Client: The target is an integrative and conjugative element protein of the TIGR02256 family, from Rhizobiaceae.

Target sequence: MQPDMIYAMGPKAYVLLPARVLAIMQSFVVGDEGQREAGGILIGSHRGDHIEIKDCTVPLRSDVRKRFLFDRKDRGHQKAAMTAWNSSGGTETFVGEWHSHPEDYPRPSSLDRSTWRDITMRENRKVIFMIVGRKELWAGWGKTGVIEPIYPVI

Starting minibinder: MSDEDLTEEEYVERQMEEFAEEAQEMMRELRASGSMSARELFYLVPKLLKKVYYYLMFIFNLN

Modelled complex:
Amino acid sequence: MQPDMIYAMGPKAYVLLPARVLAIMQSFVVGDEGQREAGGILIGSHRGDHIEIKDCTVPLRSDVRKRFLFDRKDRGHQKAAMTAWNSSGGTETFVGEWHSHPEDYPRPSSLDRSTWRDITMRENRKVIFMIVGRKELWAGWGKTGVIEPIYPVI
Amino acid sequence: MSDEDLTEEEYVERQMEEFAEEAQEMMRELRASGSMSARELFYLVPKLLKKVYYYLMFIFNLN
């Protein structure tokens, strides 16, 4: 059983990634599911400068899934974030997004970075970005057009 | 840069960065020993960092 992970965002802030959420994302890079990119949003809580990931969405009917593209079109992702906000009494919300690359060691493409920059310009808070691959998870955070990688502490 | 060249605010910030690095090593040790889960550490360590910060701010009268 793989453990929960903690990532450092600079020296004084952390991101918690539960093993359950990681396993969901990893399920989309194996077998037949690994033939097309998958993705969704990350849902969780801001705790000051820290981010606790609690859940994620997965591909929905209206999303575009191709070998080298996941385009989150389905309104169900935003609805899931709104449901989390309402059911948590205003503490759980959108905290980021994830998608898969059908490769062992993913790295963001120029398209990924462009899309992420647009997201960071719309959001007032730090946004977490994750790319799940077959052997590795790439992670980063962004705000106001700047994207930086983050790395596990444990 | 020596501590003698820092403002009190810069000194506090430097001390917090050094403590945060020590806290990361503590997290690795407590996790590896099985004493605490990652989730427990994620809730504990931020609270500890905040308490140390307020203590330093109080000492240097920077409230």

Consultant: Every structure and outcome here is a computed prediction, with no experimental measurement behind it.

Client: Say whether mutating the binder with Tyr43Asp, Val45Leu and Leu49Asp hurts or helps binding.

Consultant: It hurts predicted binding, so the starting design remains the parent sequence. All three sit in the binder's second helix. Tyr43 lies against target Arg47 and Glu52 and hydrogen-bonds to the latter, whereas Asp43 has only a salt bridge to Arg47. Leu45 keeps target Tyr14 and adds His50, to which Asp49 also hydrogen-bonds. The new contacts may not repay the loss of the aromatic ring.

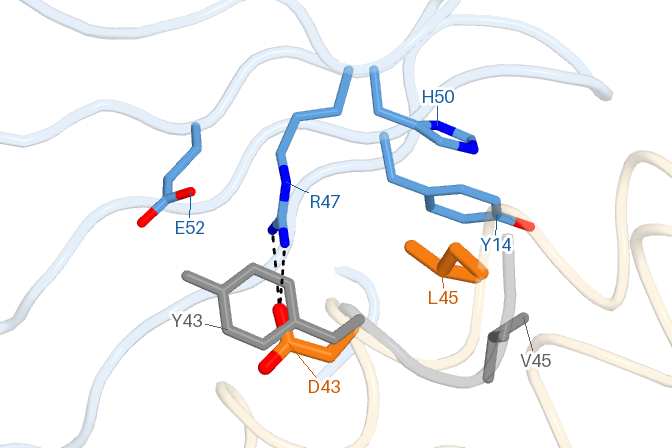
Tyr43Asp and Val45Leu near target Tyr14, Arg47, His50 and Glu52, with old side chains gray, new ones orange and target residues blue. Here and below, any dashes link polar atoms that lie close in one sampled model; the text counts only contacts that most of the models share.

Client: Could Arg31Met, Phe42Met and Leu49Gln cost the binder some of its grip?

Consultant: Yes, the predicted grip loosens sharply, and no reliable bound arrangement emerges. In the parent, first-helix Arg31 rests on target Ile154, while Leu49 only grazes the target. Phe42 nestles among target strand residues, including Tyr14, Val15, Leu16 and His50. Losing that ring is my main suspect, though this round cannot separate the three.

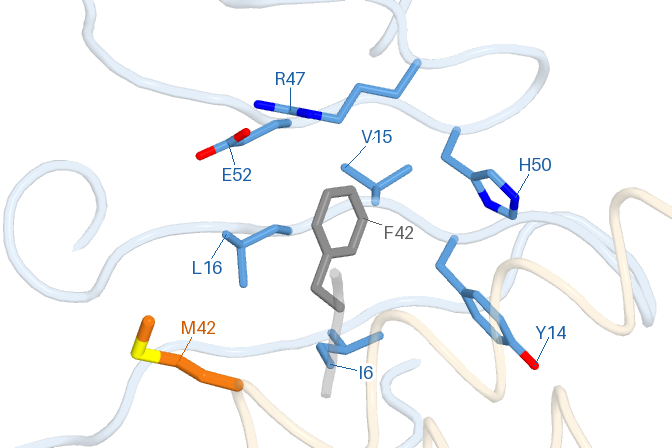
Phe42Met, overlaid on the parent's pose, with target Tyr14, Val15, Leu16 and His50.

Client: Does the variant with Ala20Phe, Arg31Leu and Pro46Asp weaken or strengthen the association?

Consultant: It weakens it in the prediction. In the first helix, Phe20 extends alanine's contact with target Pro11 and Lys12 to Ala13 and Tyr14, and Leu31 touches target Val153 as well as Ile154. In the second, Asp46 keeps proline's contact with target His50 and adds a salt bridge to Arg47. These added contacts leave the decline unexplained.

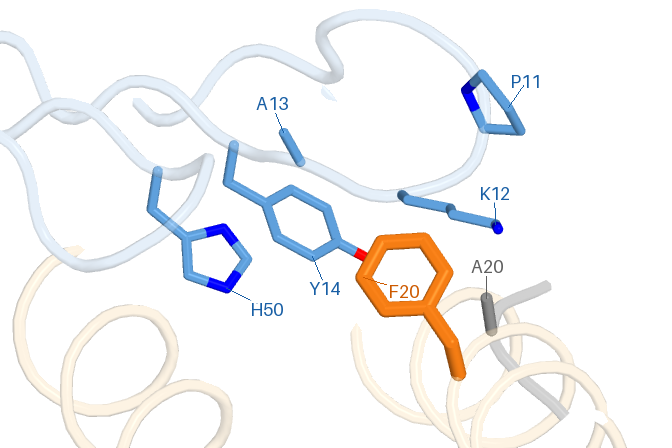
Ala20Phe beside target Pro11, Lys12, Ala13 and Tyr14.

Client: Say whether Pro46Ile hurts or helps.

Consultant: It helps predicted binding, and the variant becomes the parent sequence. Proline touches only target His50, while isoleucine lies against Arg47 too. The backbone of binder Ala20 also gains a hydrogen bond to target Tyr14. The larger nonpolar side chain probably covers this patch better, and removing a proline may make the helix more regular.

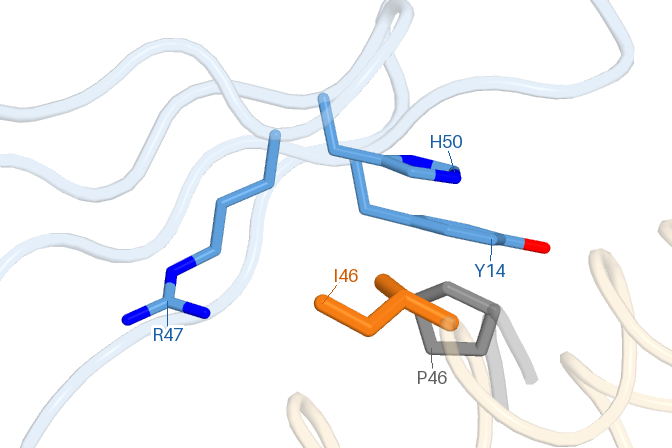
Pro46Ile with target Tyr14, Arg47 and His50.

Client: Could Glu17Asp with Ala20Gly loosen the grip?

Consultant: No, the computed grip tightens, and both mutations carry forward. In the first helix, Asp17 keeps glutamate's contact with target Pro11 and adds a salt bridge to Lys12. Gly20 gives up alanine's contact with that lysine but retains the backbone hydrogen bond to target Tyr14, which now also bonds to binder Gln24. Shorter residues may let the helix settle closer, though neither earns the credit alone.

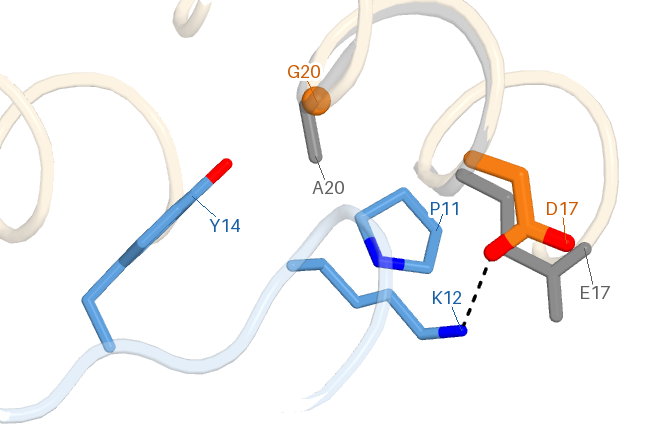
Glu17Asp and Ala20Gly facing target Pro11, Lys12 and Tyr14.

Client: Does Gly20Ile with Arg28Asn weaken or strengthen the association?

Consultant: It greatly weakens the modelled association. Ile20 presses on target Pro11 and Lys12, but the backbone bond to Tyr14 disappears, and binder Asp17 and Glu21 lose touch with Pro11. Farther along the first helix, Asn28 hardly reaches target Val153, on which arginine rests. Bulk at position 20 plausibly props the helix away, which would also fit the phenylalanine variant.

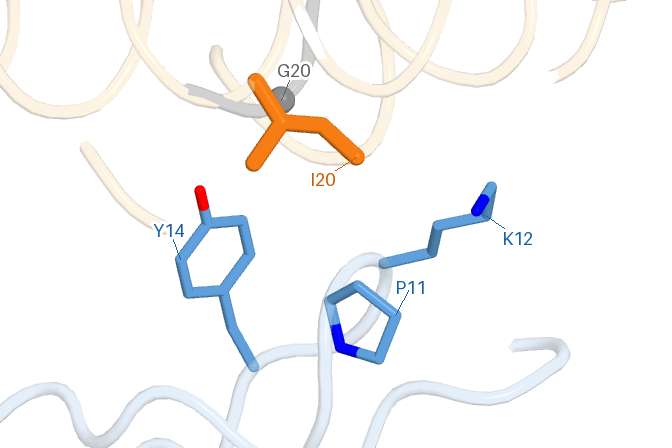
Gly20Ile next to target Pro11, Lys12 and Tyr14.

Client: Do Ala23Leu, Arg31Tyr and Phe58Lys together hurt or help?

Consultant: They help, according to the prediction, and all three join the parent sequence. Tyr31 keeps arginine's contact with target Ile154 and adds Pro3, both nonpolar partners suited to a ring. Binder Gln24 gains a hydrogen bond to the backbone of target Gly10. Positions 23 and 58 have no lasting target contact before or after, but could act through the binder's fold, so the tyrosine's share is uncertain.

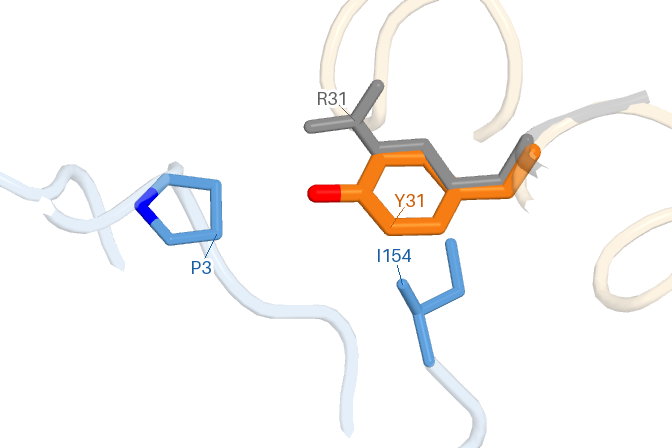
Arg31Tyr with target Pro3 and Ile154.

Client: Could Arg39Lys cost the binder some grip?

Consultant: No, the predicted grip stays about as before, and the parent keeps arginine. From the second helix, Arg39 forms salt bridges with target Asp4 and Glu52 and leans on Leu16. Lysine only brushes all three. Those bridges may be worth less than they look, or a nearby positive charge may be enough.

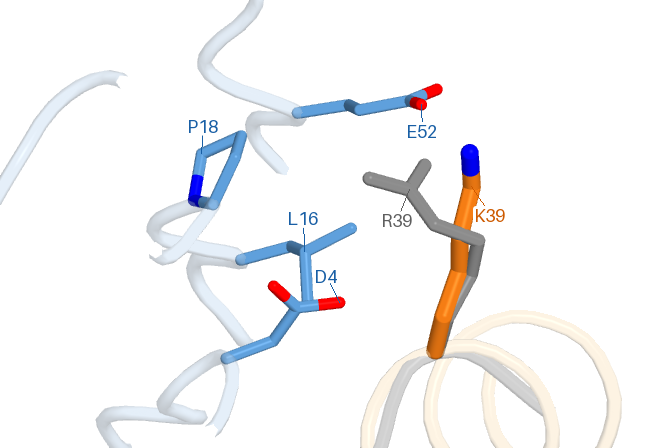
Arg39Lys near target Asp4, Leu16, Pro18 and Glu52.

Client: Does Arg39Lys combined with Leu49Asn weaken or strengthen the association?

Consultant: It weakens the predicted association considerably. Lys39 again lacks the salt bridges, but that is tolerated alone, which points to Asn49 or the combination. By now Leu49 lies against target Lys12 and Tyr14, and asparagine trades this for a hydrogen bond to the Lys12 backbone. Binder Gly20 and Gln24 both lose their bonds to Tyr14, suggesting that leucine helps support that region.

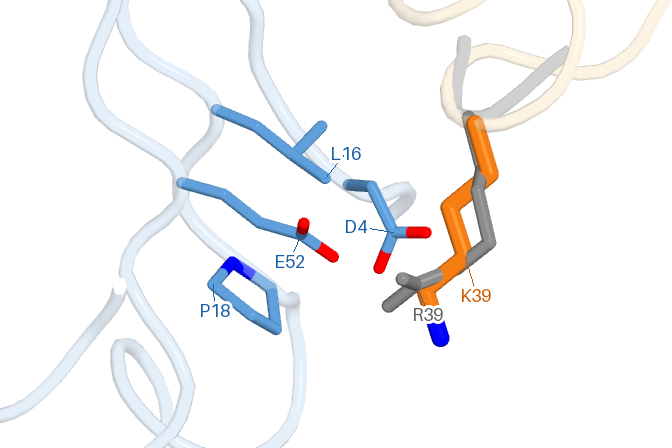
Arg39Lys with target Asp4, Leu16, Pro18 and Glu52.

Client: Say whether Glu13Lys, Arg28His and Tyr43Glu hurt or help binding.

Consultant: They hurt it, as modelled. In the first helix, Lys13 replaces a salt bridge to target Lys12 with a like charge, and His28 loses arginine's contact and backbone hydrogen bond with target Val153. Glu43 pairs with target Arg47 but puts a negative charge beside Glu52, the tyrosine's hydrogen-bond partner. Repulsion and lost contacts could both contribute.

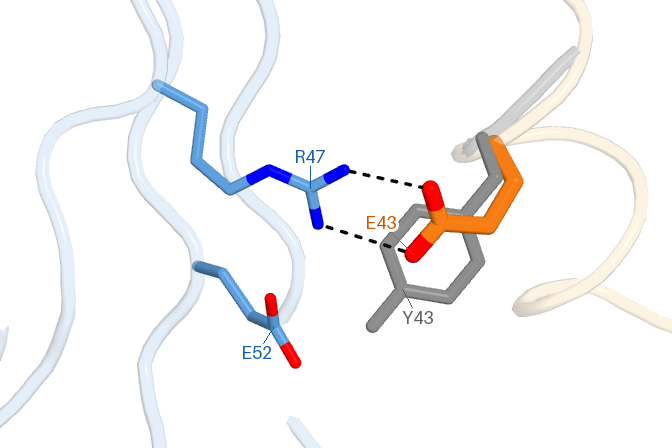
Tyr43Glu with target Arg47 and Glu52.

Client: Could Phe42Val loosen the grip?

Consultant: Yes, the predicted grip becomes far looser. Phe42 touches target Ile6, Tyr14, Val15, Leu16, His50 and Glu52, whereas valine reaches only Ile6 and Tyr14. The bonds from binder Gly20 and Gln24 to Tyr14 vanish too. Here the mutation is isolated, and it suggests that being hydrophobic is not enough without the size to span this surface.

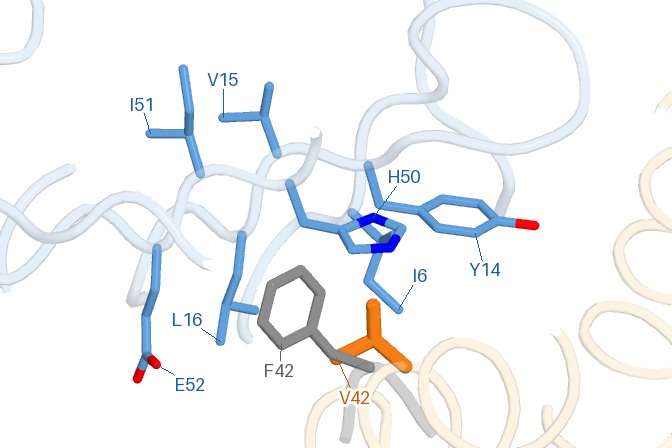
Phe42Val among target Ile6, Tyr14, Val15, Leu16, His50 and Glu52.

Client: Does the variant with Arg39Ile, Leu41Trp and Tyr43Asn weaken or strengthen the association?

Consultant: It weakens it greatly in the prediction. Ile39 keeps target Leu16 but cannot form salt bridges, and Asn43 hydrogen-bonds to target Arg47 instead of Glu52. Trp41, like the leucine it replaces in the second helix, scarcely meets the target. Removing both the positive charge and the tyrosine beside Glu52 may be the problem, although the tryptophan could also disturb the fold.

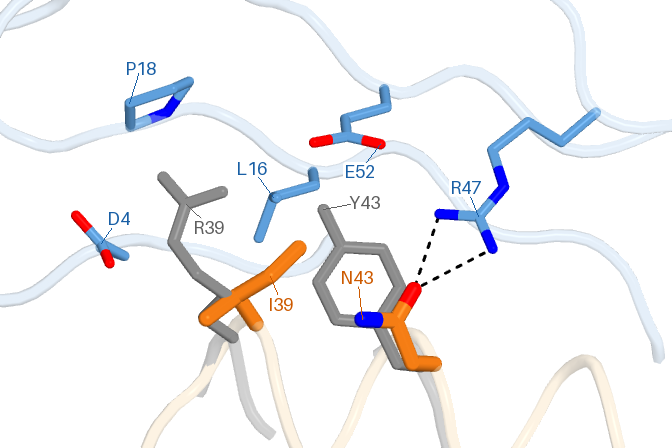
Arg39Ile and Tyr43Asn near target Asp4, Leu16, Arg47 and Glu52.

Client: Do Asp17Asn, Phe42Leu and Leu49Ile hurt or help?

Consultant: They hurt predicted binding badly. Asn17 still touches target Pro11 but loses the salt bridge to Lys12. Leu42 retains only target Tyr14 and Leu16 from the ring's broad footprint, while Ile49 preserves leucine's contacts with target Lys12 and Tyr14. The smaller residue at 42 seems the likeliest cause, with the lost charge possibly adding to it.

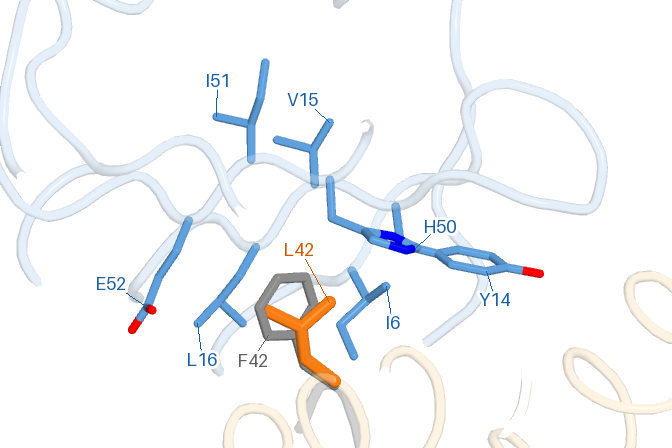
Phe42Leu with target Ile6, Tyr14, Val15, Leu16, His50 and Glu52.

Client: Could Tyr31Arg, Phe42Glu and Tyr43Leu cost the binder some grip?

Consultant: Yes, a great deal by the prediction, which finds no dependable placement for the binder. Gone are the rings that meet target Pro3 and Ile154, cover the strands and hydrogen-bond to Glu52. In the parent's pose, Glu42 would put a charge against nonpolar residues and near target Glu52, which is probably costly.

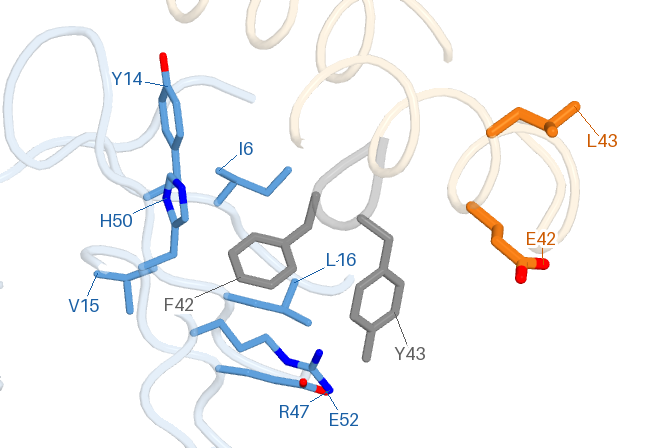
Phe42Glu and Tyr43Leu, overlaid on the parent's pose, with target Tyr14, Leu16, Arg47 and Glu52.

Client: Does Phe42Leu alone weaken or strengthen the association?

Consultant: It severely weakens the computed association. The pose is too uncertain for me to describe leucine's contacts, but this mutation evidently suffices for a large loss without the changes at 17 and 49. Leucine presumably lacks the broad, flat face that phenylalanine sets among target Tyr14, Leu16 and His50.

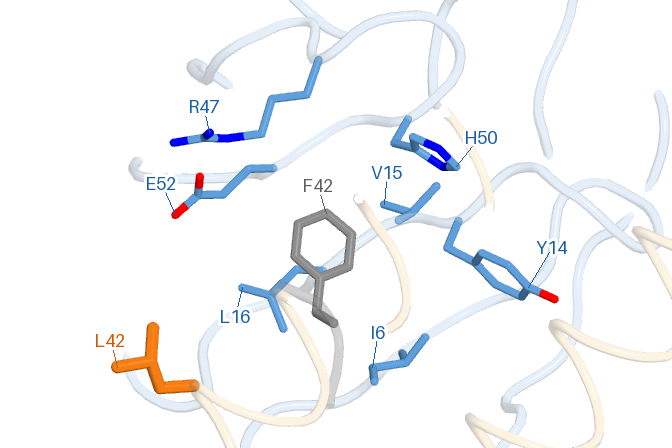
Phe42Leu, overlaid on the parent's pose, with target Ile6, Tyr14, Leu16 and His50.

Client: Say whether Glu21Asp with Phe42Asn hurts or helps.

Consultant: It hurts predicted binding heavily, leaving no trustworthy model of the complex. Shortening first-helix Glu21 might cost its contact with target Pro11. Small, polar Asn42 is the stronger suspect, since it seems poorly suited to covering target Ile6, Val15 and Leu16.

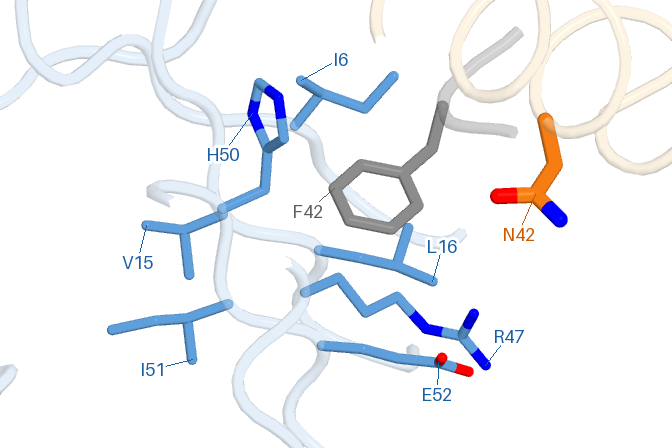
Phe42Asn, overlaid on the parent's pose, with target Ile6, Val15, Leu16 and His50.

Client: Could Glu21Val, Arg28Phe and Ala38Glu loosen the grip?

Consultant: Yes, the predicted grip loosens drastically, with no convincing bound pose. In the parent, Glu21 touches target Pro11, Arg28 hydrogen-bonds to the backbone of target Val153, and second-helix Ala38 sits against target Asp4 and Ile6. Phenylalanine cannot make arginine's bond, and Glu38 would bring bulk and a like charge toward Asp4. Any of the three mutations could contribute.

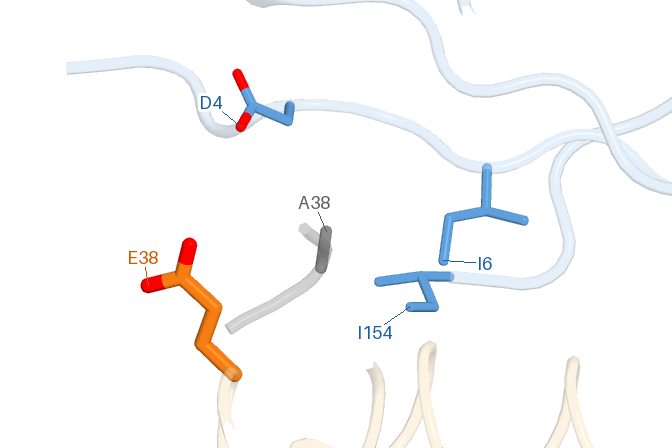
Ala38Glu, overlaid on the parent's pose, with target Asp4, Ile6 and Ile154.

Client: Which design comes out best overall?

Consultant: The parent sequence from round seven, carrying Glu17Asp, Ala20Gly, Ala23Leu, Arg31Tyr, Pro46Ile and Phe58Lys. It is predicted to bind far better than the starting design, with a confidently modelled interface.

Final sequence: MSDEDLTEEEYVERQMDEFGEELQEMMRELYASGSMSARELFYLVIKLLKKVYYYLMKIFNLN

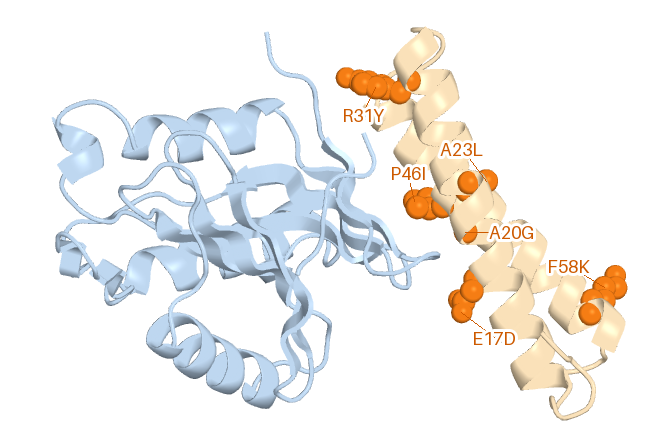
The whole final complex, with the target pale blue, the binder pale orange and side chains that differ from the start as orange spheres.

Client: What does this target want from a binder?

Consultant: Above all, the predictions favor phenylalanine at binder position 42, spread across the target's strands. Every variant that replaces it fares far worse, even with another hydrophobic residue. Around it they favor isoleucine at 46 against target Arg47 and His50, and nonpolar side chains at 45 and 49 beside target Tyr14. Tyr43 supplies a hydrogen bond to target Glu52, while position 39 accepts arginine or lysine.

Along the first helix, the favored design has acids at 13 and 17 for target Lys12, with Gly20 and Gln24 hydrogen-bonding to target Tyr14. Arg28 holds target Val153, and Tyr31 meets target Pro3 and Ile154.

The predictions lean against bulk at 20, a positive charge at 13, acids at 38 or 43 and polar residues at 49, though these lessons come from combined mutations. A new salt bridge or a longer list of contacts does not by itself mean better predicted binding.